# Minibinder design against a D-Ala-D-Ala carboxypeptidase family metallohydrolase

Target, a Pseudomonadota protein, possibly a single domain: MSERISPHFRRGEFACSCGCGFDTVDHGTLEILEATREHFGVPVTVTSGCRCPEYNARIGGAAHSQHKVSRAADIQVKGVDPDEVHDWIDANFPFVSLGRYDTFTHVDTRSDGPARWDG

Starting binder, 66 residues: QEYRTIELSQKDAAELFDLFMKKGYKSFYEAAKAFIAKKFPGYEAENALISMKEDGSMIISNLSEK

Backbone model:
Amino acid sequence: MSERISPHFRRGEFACSCGCGFDTVDHGTLEILEATREHFGVPVTVTSGCRCPEYNARIGGAAHSQHKVSRAADIQVKGVDPDEVHDWIDANFPFVSLGRYDTFTHVDTRSDGPARWDG
Amino acid sequence: QEYRTIELSQKDAAELFDLFMKKGYKSFYEAAKAFIAKKFPGYEAENALISMKEDGSMIISNLSEK
Repeated sequence: MSERISPHFRRGEFACSCGCGFDTVDHGTLEILEATREHFGVPVTVTSGCRCPEYNARIGGAAHSQHKVSRAADIQVKGVDPDEVHDWIDANFPFVSLGRYDTFTHVDTRSDGPARWDG
Repeated sequence: QEYRTIELSQKDAAELFDLFMKKGYKSFYEAAKAFIAKKFPGYEAENALISMKEDGSMIISNLSEK
């Protein structure tokens, strides 16, 4: 079990799915995830955190994906529609970047944002 | 507890990645702790969070002074 890095999240939850050990997250992204967890009051799952370059390419990720620079997280909130999660973060943190997907919400702290897109 | 943020140059960031890739660390965080202990010995890195900038430099936050 990896160590906690905030009240509701552990470092290992952000590790690249390929197992390479790339396992960090931007402080700002983590703060948004904690605010989301506190607001909805139910578990938040990080379905994708860091992606090393090789893994990102293997799964067809964007060449300049913010997952490659540890600024992005794809999340699901237990029992909450991804659109509701997206809309809440949009209303409360309009300066972060958000991608709207059918089954998850993408959040990132890119420096040239805020960006909004549909996946 | 008062946290500090530092920025690693592109050169230092590349050195950290080399440490992680070449020295058998199973976790980037463990490599980062070792790197910080060597390069910035006045800081504790137990809660360190690292992200990268587009230019290849890194931001290290949540450092504590010893």

The site centred on a target loop running from C20 to D26, with R11, H27 and V69–R71 nearby. The binder met it with helix 1, the start of helix 2 and the edge of strand 2, mixing backbone hydrogen bonds with side-chain packing. All structures and binding changes here are computed predictions, not observations.

Each trial changed the best binder so far, called the parent, and was compared with it.

## Trial 1: F28→D

Binder F28, in helix 2, lay against target F22 and T24 and made backbone hydrogen bonds with G21 and D23. With aspartate, predicted binding was far weaker. The variant could not be placed reliably, probably because it traded a hydrophobic surface for a negative charge beside target D23.

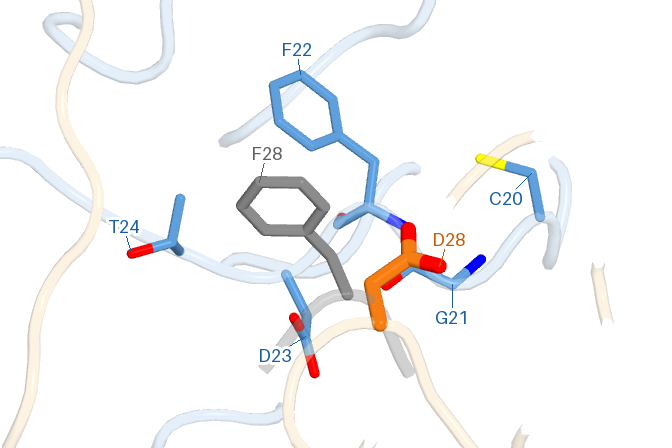
F28→D laid onto the parent's pose near target C20–T24, with the old side chain gray, the new one orange and target residues blue. These views use one predicted model apiece and draw its polar contacts as dashes; only those that persist from model to model count as bonds in the text.

## Trial 2: I59→L

Binder I59, in strand 3, only grazed target R71. The leucine variant ranked higher and became the parent. L59 had no consistent contact with the target, so the contacts do not explain the gain.

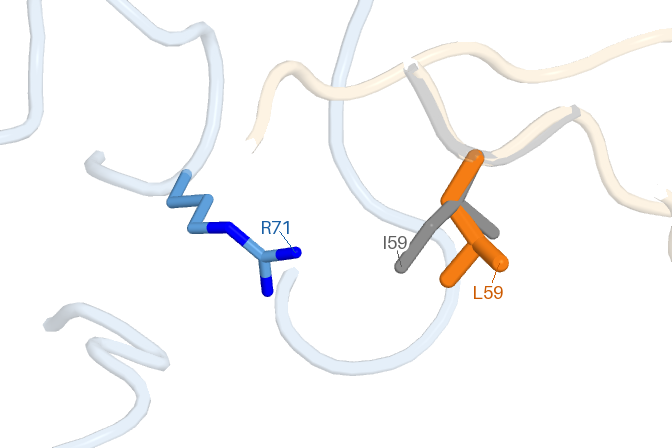
I59→L with target R71.

## Trial 3: M21→R + I50→T + M52→F

Binder M21, in helix 1, had no lasting target contact. In strand 2, I50 rested on target T24 and hydrogen-bonded through the backbone to T24 and S70. M52 lay against target F22 and V69, with backbone bonds to V69 and R71.

Together the changes were predicted to strengthen binding, and all were carried forward. R21 formed a salt bridge with target E54, T50 added a hydrogen bond to T24, and F52 kept the backbone bonds and V69 packing but left F22. Binder F17 and F20 now met target F22, and F20 also reached C20, while binder S27 lost its bond to D23 and L49 its contact with L30. No single change could be credited.

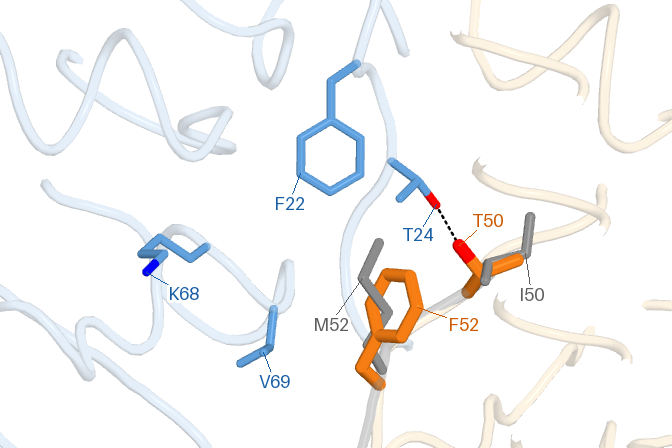
M52→F and I50→T with target F22, T24, K68 and V69.

## Trial 4: S27→Q

Binder S27, in the loop before helix 2, sat against target G21. Glutamine was far inferior by the score. The pose shifted and Q27 held no regular contact. Binder Y25 moved onto target G21, F22 and T24, while F17 lost F22 and F20 lost C20 and G21. The longer side chain probably did not fit so close to the target loop.

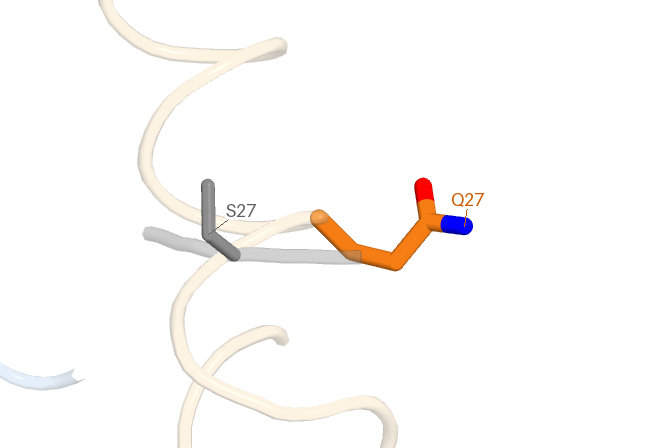
S27→Q, with the old binder laid onto the new pose.

## Trial 5: Y29→H

Binder Y29, in helix 2, leaned on target R11 and made a backbone hydrogen bond to D23. Predicted binding was stronger with histidine, and this variant became the parent. H29 kept both contacts and added a hydrogen bond to R11, and binder S27 regained its bond to D23. The smaller ring, whose nitrogen can accept a hydrogen bond, may suit the arginine better.

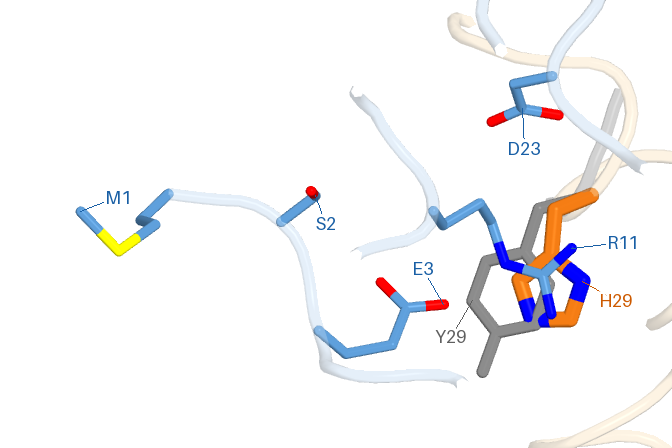
Y29→H with target M1, S2, E3, R11 and D23.

## Trial 6: F28→L

Binder F28 still covered target F22 and T24. Leucine ranked about level, and the parent stayed. L28 preserved that packing and the backbone bond with G21, although the bonds from binder positions 27 and 28 to D23 lapsed. Set beside the aspartate result, this suggests that hydrophobic bulk mattered here more than aromaticity.

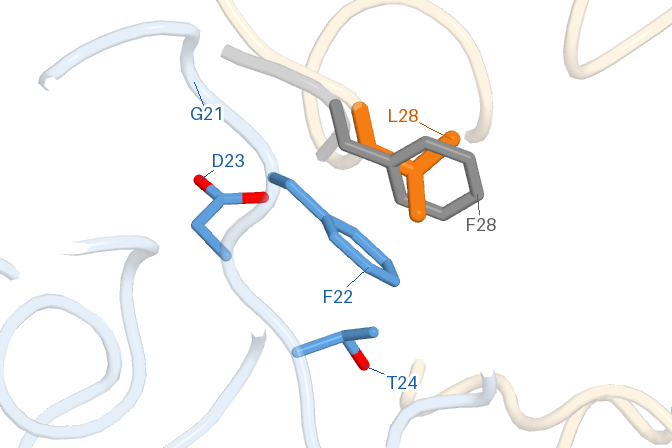
F28→L with target G21, F22, D23 and T24.

## Trial 7: S51→L

Binder S51, in strand 2, hydrogen-bonded to target D26 and touched both D26 and R71. Leucine was predicted to weaken binding and was dropped. L51 still touched both residues but lost the hydrogen bond. A bulky nonpolar group may sit poorly between these charged side chains.

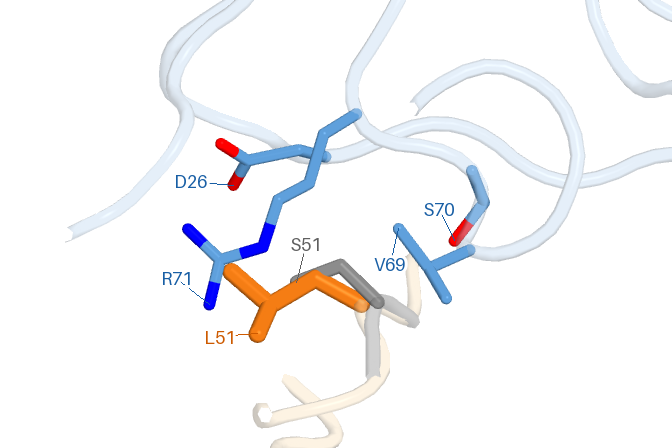
S51→L with target D26, V69, S70 and R71.

## Trial 8: F20→V + L49→W + K53→Q

Binder F20, in helix 1, covered target C20, G21 and F22. In strand 2, L49 nestled against target I5 and H27, and K53 brushed R71. The combination ranked far lower, with no dependable binding pose. Shrinking one hydrophobic side chain or enlarging the other could have been responsible, but this trial could not separate the changes.

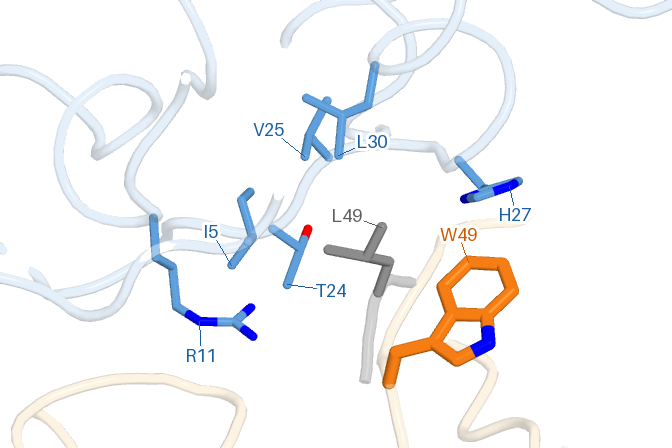
L49→W with target I5, R11, T24, V25, H27 and L30.

## Trial 9: F20→E

This change replaced only the binder ring lying over target C20–F22. Predicted binding became far weaker. E20 made no stable contact, and binder F17 and R21 lost their partners, target F22 and E54. A carboxylate is probably a poor match for this largely nonpolar patch, and the grip of helix 1 seemed to depend on the ring.

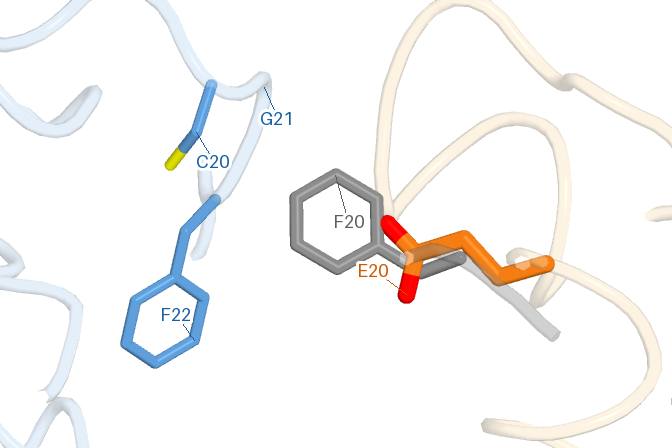
F20→E with target C20, G21 and F22.

## Trial 10: F17→L

Binder F17, a helical turn before F20, touched target F22. The score scarcely distinguished leucine from the parent, which was kept. L17 no longer reached the target, while binder F52 picked up contact with F22. The F17 contact therefore appeared dispensable.

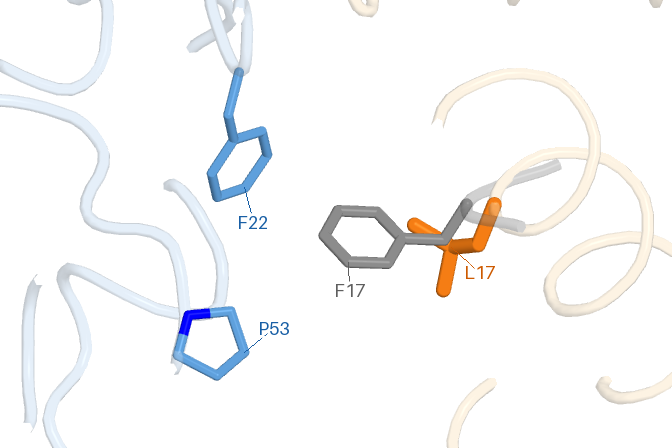
F17→L with target F22 and P53.

## Trial 11: F20→L

Leucine offered another hydrophobic side chain in place of the binder ring on target C20–F22. It proved far inferior by the score. Like glutamate, L20 failed to hold the target, and the contacts of binder F17 and R21 disappeared again. Hydrophobicity alone was apparently insufficient, and the reach and flat face of phenylalanine probably mattered.

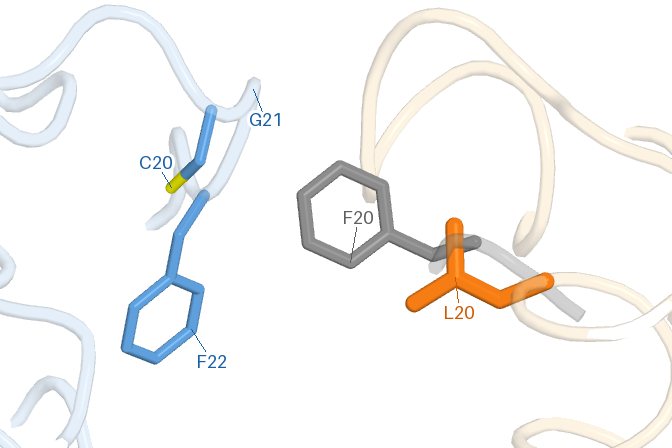
F20→L with target C20, G21 and F22.

## Trial 12: F52→M

Binder F52 rested on target V69, with backbone bonds to V69 and R71. Restoring methionine left predicted binding essentially unchanged, so F52 stayed. M52 made the same contacts, suggesting that either large hydrophobic residue could support the backbone pairing and that the ring was not essential to the gain in trial 3.

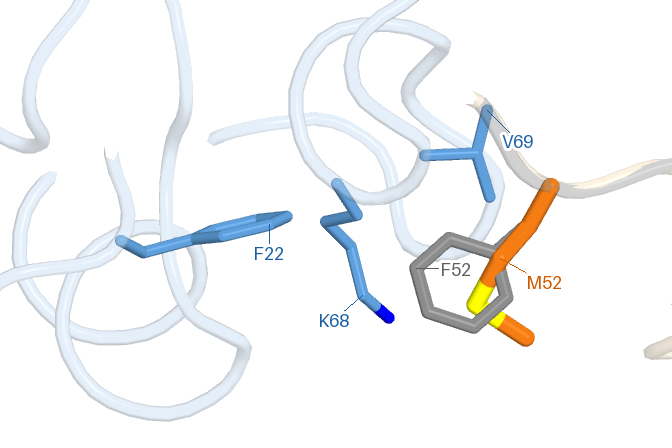
F52→M with target F22, K68 and V69.

## Trial 13: L49→F

Binder L49 fitted against target I5 and H27. Phenylalanine ranked far below the parent. F49 kept those contacts and also reached target V25 and L30, while binder F20 lost C20. The added contacts do not explain the drop, though the larger ring may have crowded the hollow and disturbed the fit elsewhere.

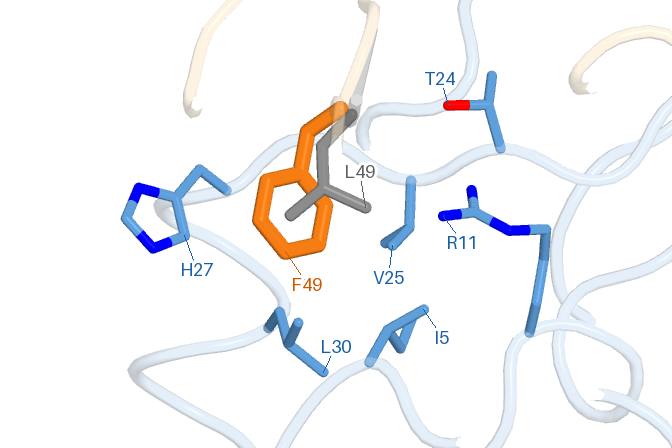
L49→F with target I5, R11, T24, V25, H27 and L30.

## Trial 14: S27→V + E46→H + L49→F

Binder S27 hydrogen-bonded to target D23, loop residue E46 skimmed target E3 and R11, and L49 met I5 and H27. The set was predicted to weaken binding greatly, and no reliable pose emerged. L49→F had been costly alone and could account for much of this, leaving the effects of the other changes unknown.

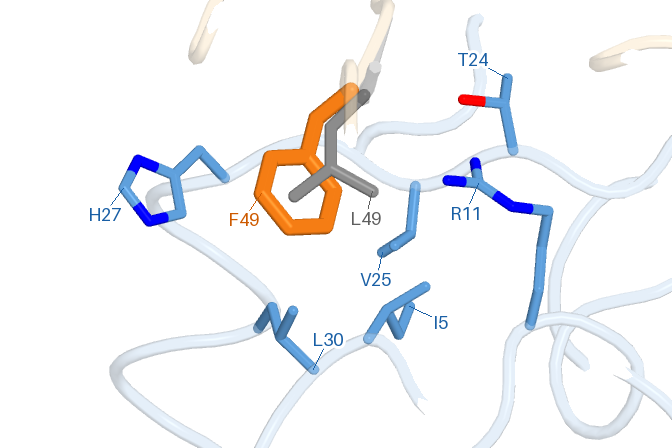
L49→F with target I5, R11, T24, V25, H27 and L30.

## Trial 15: R21→L

Binder R21 formed a salt bridge with target E54. Leucine made no appreciable difference to the ranking and was not adopted. L21 had no persistent target contact, so the bridge seemed to contribute little, as is common for charge pairs exposed to water.

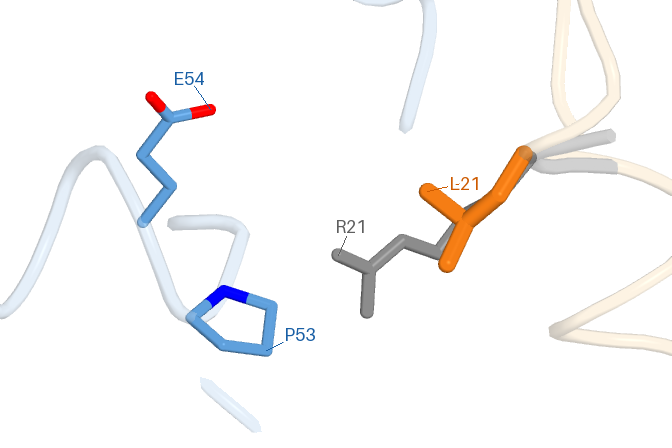
R21→L with target P53 and E54.

## Trial 16: K53→E

Binder K53 lay in marginal contact with target R71. After the charge reversal, predicted binding was about the same, and the parent stood. E53 formed a salt bridge with R71, but binder S27 and F28 lost their bonds to target D23. These effects may have cancelled, or the bridge may have been worth little.

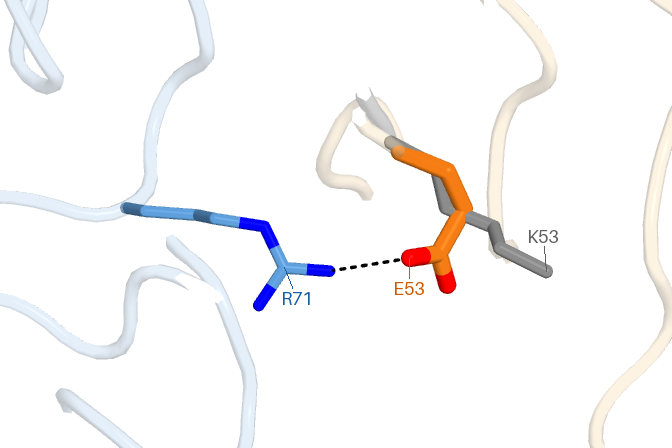
K53→E with target R71.

## Trial 17: F20→K

Lysine put a flexible, positively charged chain where binder F20 covered target C20–F22. The variant ranked far lower and could not be docked with confidence. Since glutamate and leucine had also fared badly, loss of the ring was the likeliest shared cause.

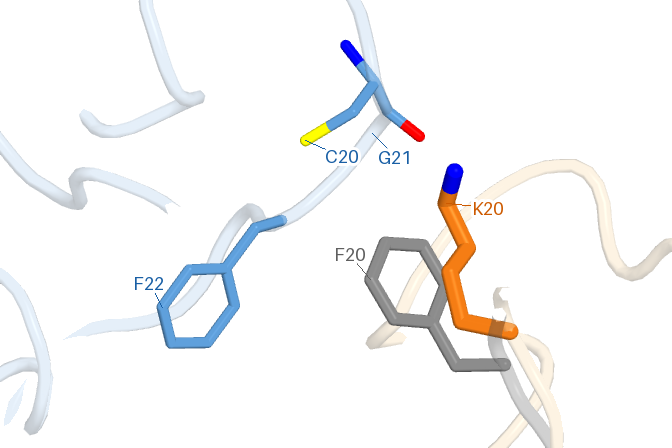
F20→K laid onto the parent's pose near target C20, G21 and F22.

## Trial 18: S51→A

Binder S51 sat against target D26 and R71, its hydroxyl bonded to D26. Alanine was on a par by the score, and serine was retained. A51 touched both residues without the hydrogen bond. The penalty for leucine therefore probably came from its size rather than the missing bond.

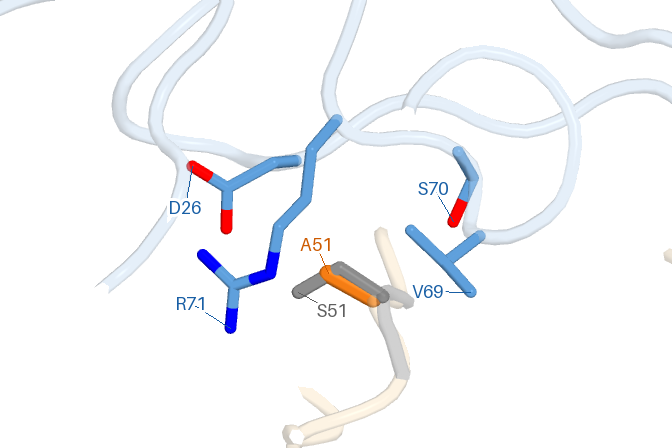
S51→A with target D26, V69, S70 and R71.

## Final design

The best design came from trial 5 and carried M21→R + Y29→H + I50→T + M52→F + I59→L. It ranked far higher than the starting binder, with a confidently predicted interface.

Final sequence: QEYRTIELSQKDAAELFDLFRKKGYKSFHEAAKAFIAKKFPGYEAENALTSFKEDGSMLISNLSEK

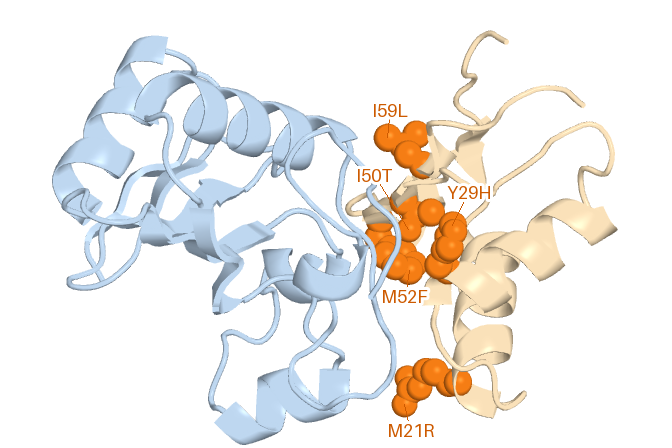
The final complex, with the target pale blue, the binder pale orange and side chains that differ from the start as orange spheres.

## What the target wants

The predictions favor a binder that holds the target's C20–T24 loop with phenylalanine at binder position 20 and a sizeable hydrophobic residue, phenylalanine or leucine, at 28. Histidine was preferred to tyrosine at 29, opposite target R11, and serine suited the close approach at 27.

Along strand 2, they favor backbone hydrogen bonds from binder positions 50 and 52 to target T24 and V69–R71. The supporting side chains were leucine at 49, threonine at 50 (never tested alone), serine or alanine at 51, and phenylalanine or methionine at 52. Leucine at 59 helped for reasons that remained unclear.

The changes to avoid, by these predictions, are loss of the ring at binder position 20, aspartate at 28, and larger side chains at 27, 49 or 51. Positions 17, 21 and 53 tolerated the substitutions tried, and salt bridges to target E54 or R71 brought no clear predicted benefit.